User: How can a small helical binder cover a surface where greasy side chains lie beside a stretch rich in serine and aspartate? The target is a TetR-family regulatory protein from Actinomycetes.

Target: MAEVIWSRPERTQPHLSRSKITAAAIALADERGVDALSMRQLAAELGCGTMSLYRHVRTKDELLDLMVDAVVGEGRADLRPTGDWRADLRRIAHAEREVALRHPWVPRLMATRSFLGPNVVAAIESALSSVDGRGLGTAEMVRVIDTVTAFVHGFQNSLPRLEDVHYLKSLVDSGEHPRFARMVEESDSHSDRDAAFEWQLERVLDGLATVLG

Starting binder: MNREEIKDLLEFIWDLFMIFVGLPTRRQLRDVVDHLYSLSDGMTRREVEDIVEDLFREFRPRYERARRRHRRR

Predicted structure:
């Protein structure tokens, strides 16, 4: 009997790369939330063993850093300085908001990440270029950029936790917090979140104009 | 909580959606049903779902009218 069976092994293993692992993790986080993301769940999604993942990405924290950098890269292709710092920062704020809307886990993770990937660094470089040459030192330029990002990420607030709502209602009904109660009573005046974002962004930019001109 | 208390809490929840979120997603609606059902006394899940559905049916046009008035300013 010939040993033909040994002459050509068939390859059936999936191809893994850092980018494919990152993309699958982003999809899982978008679907199920980032807190539910696990290396085992990700391996199952990719059709590979958990040990194969660890060869590419050593920890969940490294994976989270890769995920944040990748999604930041999604929104940066057209953000070149124009010479108009206000228009440039407005465009940057809208790009950051679009990322946060597509990936609601991003603002929270960015607040806790210490590692800066290449797309994040490129985004910071572009933003610095938009405000450079206007009499600010590097530290002040960083504060300008941080102010815009903090506003955008803070604006993407979610509903208070549902388990807290009954208690929150009791505080409103107590009469001890009349301004909060009036806010709730006038809830219809808050209905256009897009208009609220634009109004608030312009107030932030008005404040930055005191140092940028 | 009895039926009337559930309705009052839900109206407050809708006010919070108006202020902070906009229209709830299907997932958010399910979470609201689950939460209200956990607080209910003697109601079936279907009864809670009906209350949520009925009041959401009133909320959507209220939200849309409020957005139109806001934009006309």
């Amino acid at each position: 009997m010939a040993e033909v069976i040994w002459s050509r092994p068939e390859r059936t293993q999936p191809h893994l790369s850092r980018s494919k692992i990152t993309a699958a993790a982003i999809a899982l986080a978008d679907e199920r939330g980032v807190d539910a993301l696990s290396m085992r769940q990700l391996a199952a999604e990719l059709g590979c063993g958990t040990m194969s993942l660890y060869r590419h990405v050593r920890t969940k924290d490294e994976l989270l850093d890769l995920m944040v950098d990748a999604v930041v890269g999604e929104g940066r292709a057209d953000l070149r300085p124009t010479g108009d710092w206000r228009a440039d920062l407005r465009r940057i704020a809208h790009a950051e908001r679009e990322v946060a809307l597509r990936h609601p886990w991003v603002p929270r993770l960015m607040a806790t990440r210490s590692f800066l990937g290449p797309n994040v660094v490129a985004a910071i470089e572009s933003a610095l270029s938009s405000v450079d040459g206007r009499g600010l030192g590097t530290a002040e330029m960083v504060r300008v950029i941080d102010t815009v990002t903090a506003f955008v990420h803070g604006f993407q607030n979610s509903l208070p936790r549902l388990e807290d709502v009954h208690y929150l209602k009791s505080l409103v009904d107590s009469g001890e917090h009349p301004r909060f109660a009036r806010m709730v009573e006038e809830s219809d005046s808050h209905s256009d979140r897009d208009a609220a974002f634009e109004w608030q962004l312009e107030r932030v930019l008005d404040g930055l104009a005191t140092v940028l001109g | 909580m009895n039926r009337e208390e559930i309705k009052d809490l839900l109206e407050f929840i809708w006010d919070l959606f108006m202020i902070f979120v906009g229209l709830p997603t299907r997932r958010q609606l399910r979470d609201v049903v689950d939460h209200l059902y956990s607080l209910s006394d003697g109601m079936t899940r279907r009864e809670v779902e009906d209350i949520v559905e009925d009041l959401f049916r009133e909320f959507r046009p209220r939200y849309e009218r409020a957005r139109r008035r806001h934009r006309r300013r």

Model: It has to bury nonpolar surface while giving polar groups partners. Binder helix 1 lies across target L159, V165 and V184, helix 2 meets L162, and helix 3 follows D188 to D192. All structures here are modelled, so every effect on binding is a prediction.

User: The first step makes F17I, F20Q, V32M and R69N in the binder. F17 touches target L159, F20 touches P160, V32 meets L162, and R69 grazes D188. What happens?

Model: The modelled interface deteriorates sharply, and no reliable pose emerges. Removing aromatic rings from a nonpolar patch may be responsible, but no substitution is isolated.

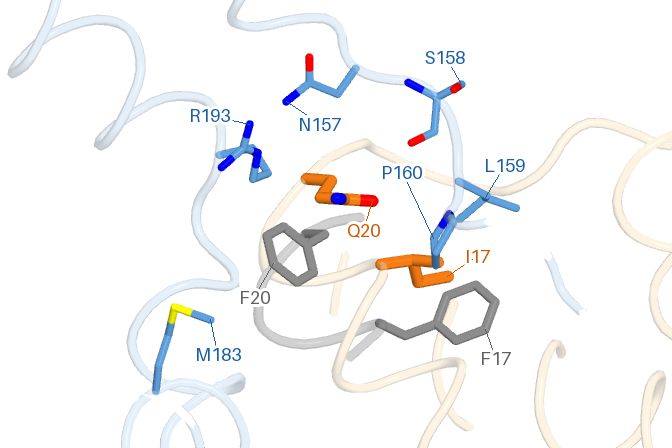
F17I and F20Q near target L159 and P160, with old side chains gray, new ones orange and target residues blue. Dashes in these pictures mark polar contacts in a single prediction; the text counts only contacts that most of the models share.

User: What about L9F with L16Q? L9 rests against target V165, H166 and K169, and L16 against V165 and L168.

Model: The pair is predicted to destabilize the complex greatly, leaving its placement uncertain. Glutamine plausibly brings an unsatisfied amide into a greasy contact.

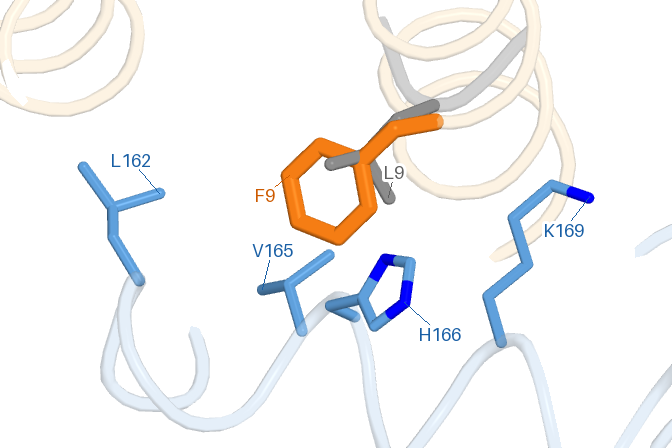
L9F, overlaid on the earlier pose, near target V165, H166 and K169.

User: Next come M18G, F20Y, S40P and L55Q. M18 contacts target S187, D188 and S191, and F20 contacts P160; S40 and L55 have no lasting target partner.

Model: This is a large predicted loss, without a dependable pose. Glycine removes packing and favors helices poorly, while proline and glutamine could disturb the binder's fold.

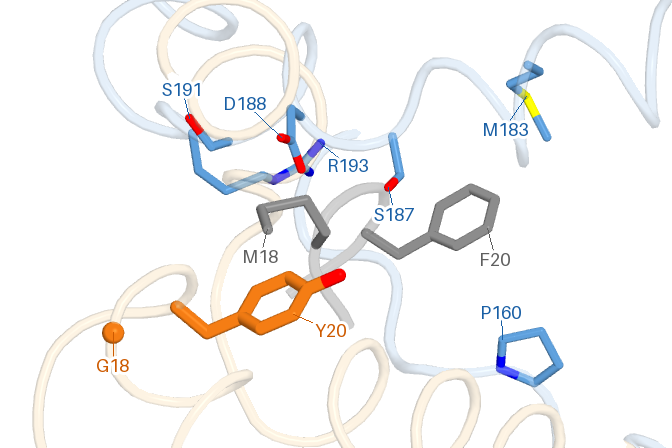
F20Y and M18G, overlaid on the earlier pose, near target P160, S187 and D188.

User: And L9F with I13A, where both original residues touch target V165?

Model: The variant is far inferior by the score and cannot be placed confidently. Alanine may leave V165 poorly covered, or phenylalanine may fit badly.

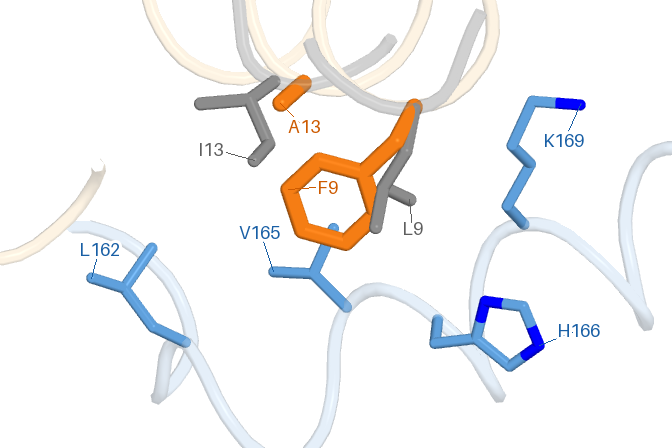
L9F and I13A, overlaid on the earlier pose, near target L162, V165 and H166.

User: Suppose L9G accompanies R71L? L9 lies against target V165, H166 and K169, and R71 forms a salt bridge with D192.

Model: The prediction is strongly deleterious, with no trustworthy pose. Glycine offers H166 no side chain and leucine cannot pair with aspartate, so either could matter. The starting design remains the incumbent.

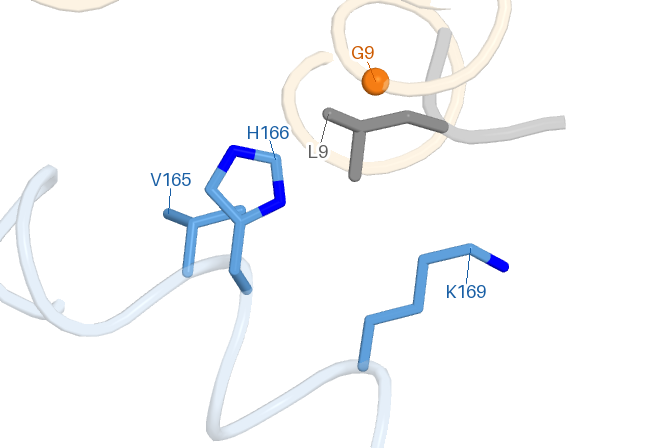
L9G beside target V165, H166 and K169.

User: Now take L9E, D15S, F20Y and H70N. L9 and F20 have their original contacts, D15 touches target V184 and hydrogen-bonds to S187, and H70 leans on D192.

Model: The modelled interface improves, and this becomes the incumbent. E9 hydrogen-bonds to target H166. Y20 spreads over S158, L159 and P160, its backbone bonding to R193. N70 hydrogen-bonds to S191 and the backbone of D188 and S189, while S15 only brushes the target. Better polar pairing and broader ring contact probably help, though the credit is shared. F20Y also appeared in an earlier loss, so it guarantees nothing.

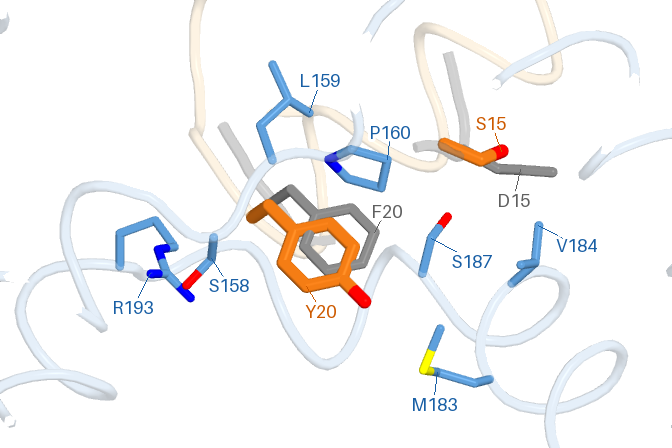
F20Y and D15S near target S158, L159, P160 and S187.

User: From there, what do M18S, G22D, H35V and N70T do? M18 covers target S187, D188 and S191, G22 skims R193, H35 bonds to the L162 backbone, and N70 has its new hydrogen bonds.

Model: They are predicted to destabilize the complex severely, and the pose is unresolved. Valine has no hydrogen-bonding side chain, and serine and threonine may be too short to replace the old contacts.

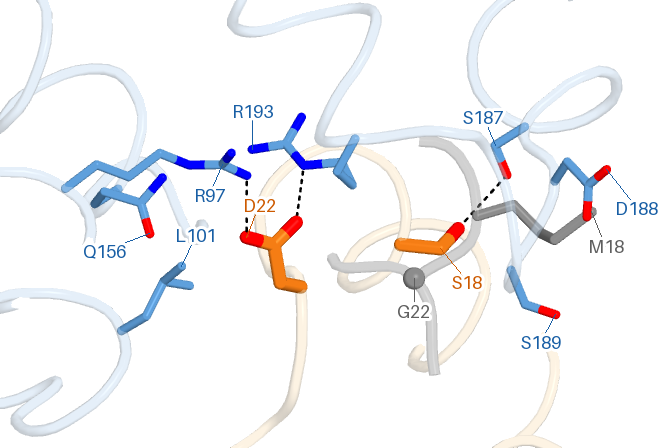
M18S and G22D near target S187, D188 and R193.

User: How about D8R, M18S, R67M and N70Q? D8 grazes target K169, R67 contacts S191 and D192 and pairs with D194, and M18 and N70 sit as before.

Model: A heavy predicted loss follows, with no credible placement. Shrinking M18 is again a suspect, but glutamine may also overshoot the partners asparagine reaches.

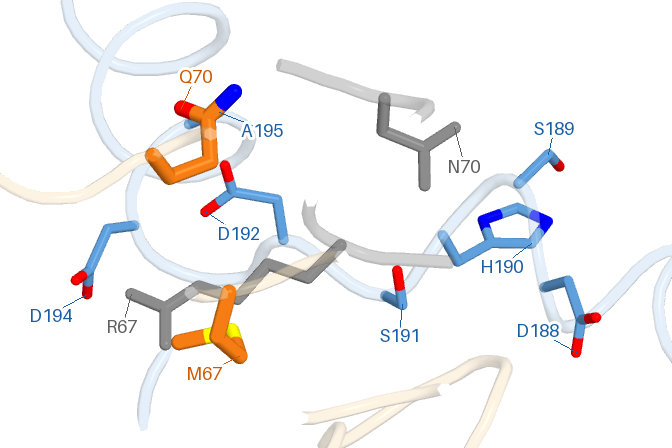
N70Q and R67M, overlaid on the earlier pose, near target S189, S191, D192 and D194.

User: Consider L55M and R67T. L55 makes no persistent target contact; R67 bonds through its backbone to target S191, touches D192 and pairs with D194.

Model: This step is predicted to be beneficial and supplies the new incumbent. T67 gives up the salt bridge but adds a hydrogen bond to S191, suggesting that a short hydroxyl suits this spot. M55 remains off the interface, though it could contribute through the fold.

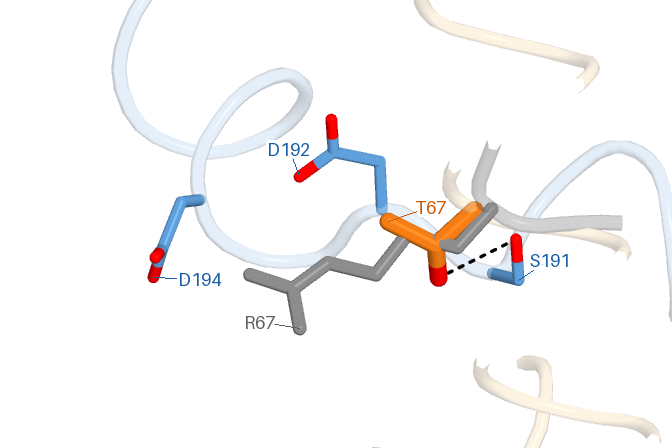
R67T beside target S191, D192 and D194.

User: What follows from L16I, F17N, R62F and N70T? L16 touches target V165, F17 touches L159, R62 bonds to S187 and pairs with D188, and N70 bonds around S189.

Model: The modelled interface deteriorates badly, yielding no convincing pose. Asparagine at 17 probably covers leucine poorly, and phenylalanine at 62 cannot supply arginine's polar bonds.

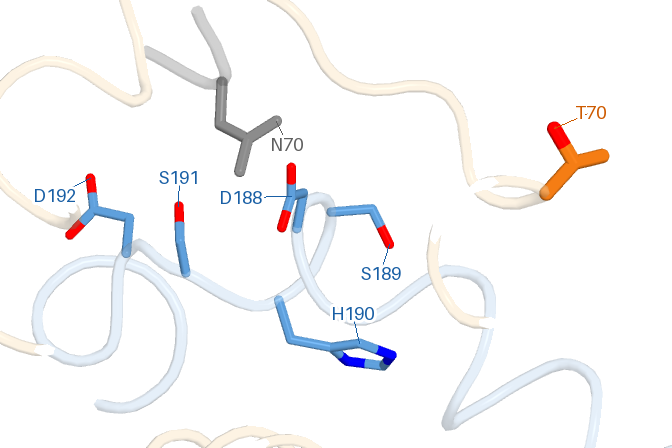
N70T, overlaid on the earlier pose, near target D188, S189 and S191.

User: And V32I with T67E? V32 meets target L162, while T67 bonds to S191 and touches D192.

Model: The result is inferior by the score. I32 still meets L162, although binder I13 loses that contact. E67 retains the backbone bond to S191 but loses the side-chain bond and puts negative charge near D192, so repulsion is a likely contributor.

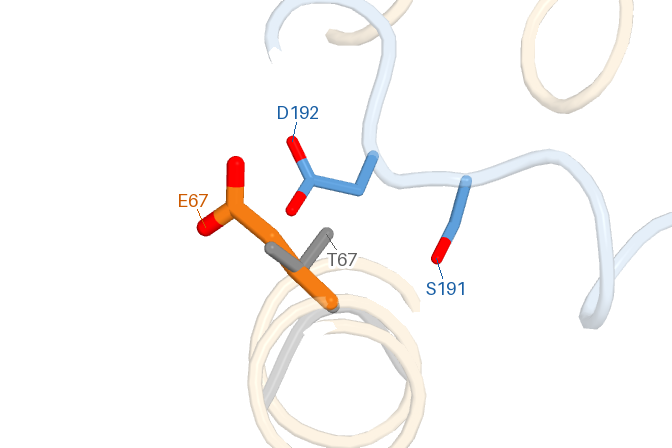
T67E beside target S191 and D192.

User: What if V32I comes with Y20N? V32 touches target L162, and Y20 covers S158, L159 and P160.

Model: The predicted loss is large. I32 keeps its contact, but N20 keeps only the backbone bond to target R193. Binder M18, I19 and R62 also lose contacts, suggesting that the ring helps seat its neighbors.

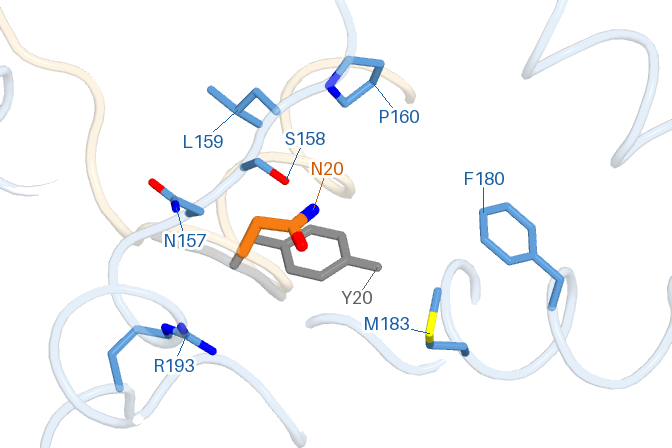
Y20N near target S158, L159, P160 and R193.

User: Next are W14F and Y63H. W14 has no consistent target partner, and Y63 rests on target S191.

Model: Together they give a predicted gain and become the incumbent. H63 hydrogen-bonds to the S191 backbone, while binder A66 loses its bond to that serine. The smaller polar ring may fit better, but F14, still off the interface, could act indirectly.

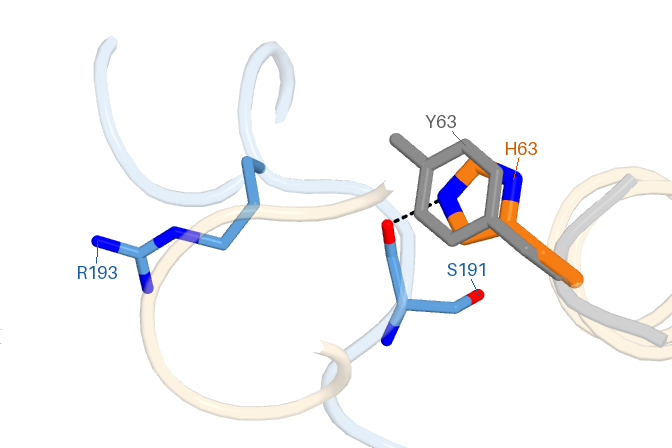
Y63H beside target S191 and R193.

User: How do M1L and Y20V fare? M1 touches target H166, and Y20 spans S158 to P160.

Model: They are predicted to be highly deleterious. L1 preserves the H166 contact, whereas V20 retains just the backbone bond to R193. Since both asparagine and valine lose this packing, side-chain reach seems to matter beyond greasiness alone.

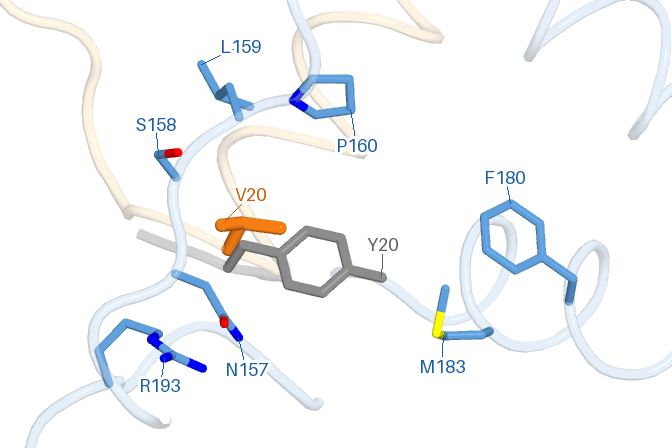
Y20V near target S158, L159, P160 and R193.

User: What about I13V, R27Y, R62N and A66K? I13 touches target L162 and V165, R27 touches target E31 and R32, R62 bonds to S187 and D188, and A66 meets D188.

Model: The variant falls far below the incumbent by the score. V13 loses L162, Y27 shifts to target R32 and G33, and N62 disengages. K66 pairs with D188, but apparently cannot compensate, as binder L16, M18 and H63 also shed contacts.

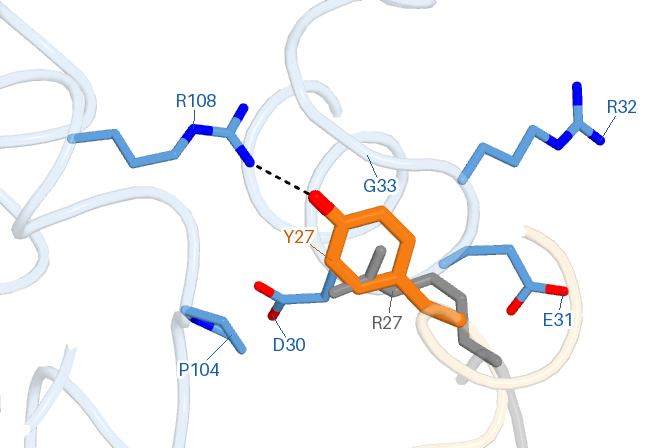
R27Y near target E31, R32 and G33.

User: Which design comes out best?

Model: The one carrying L9E, W14F, D15S, F20Y, L55M, Y63H, R67T and H70N. It is far superior to the start by the score, with a confidently modelled interface.

Final binder: MNREEIKDELEFIFSLFMIYVGLPTRRQLRDVVDHLYSLSDGMTRREVEDIVEDMFREFRPRHERATRRNRRR

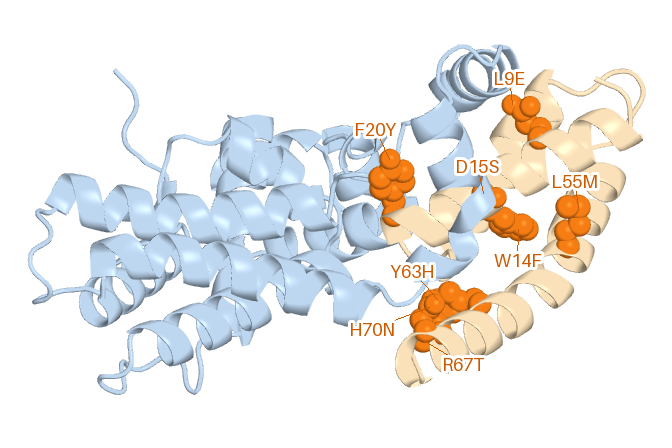
The final complex, with the target pale blue, the binder pale orange and side chains differing from the start as orange spheres.

User: So what does this target want?

Model: The predictions favor substantial nonpolar side chains along binder helix 1: F12, I13 and L16 around target V165, F17 and V21 on L159, and M18 and I19 around S187. Position 20 suits a large ring such as tyrosine over S158 to P160, and E9 provides a polar partner for H166. Binder V32 and H35 cover target L162.

Along helix 3, they favor compact hydrogen-bonding residues, H63, T67 and N70, around target S191, with R62 and R71 pairing with D188 and D192. They argue against shrinking positions 13, 18 or 20, replacing R62, or putting an acid at 67. Because substitutions always come in groups, each of these preferences remains an inference.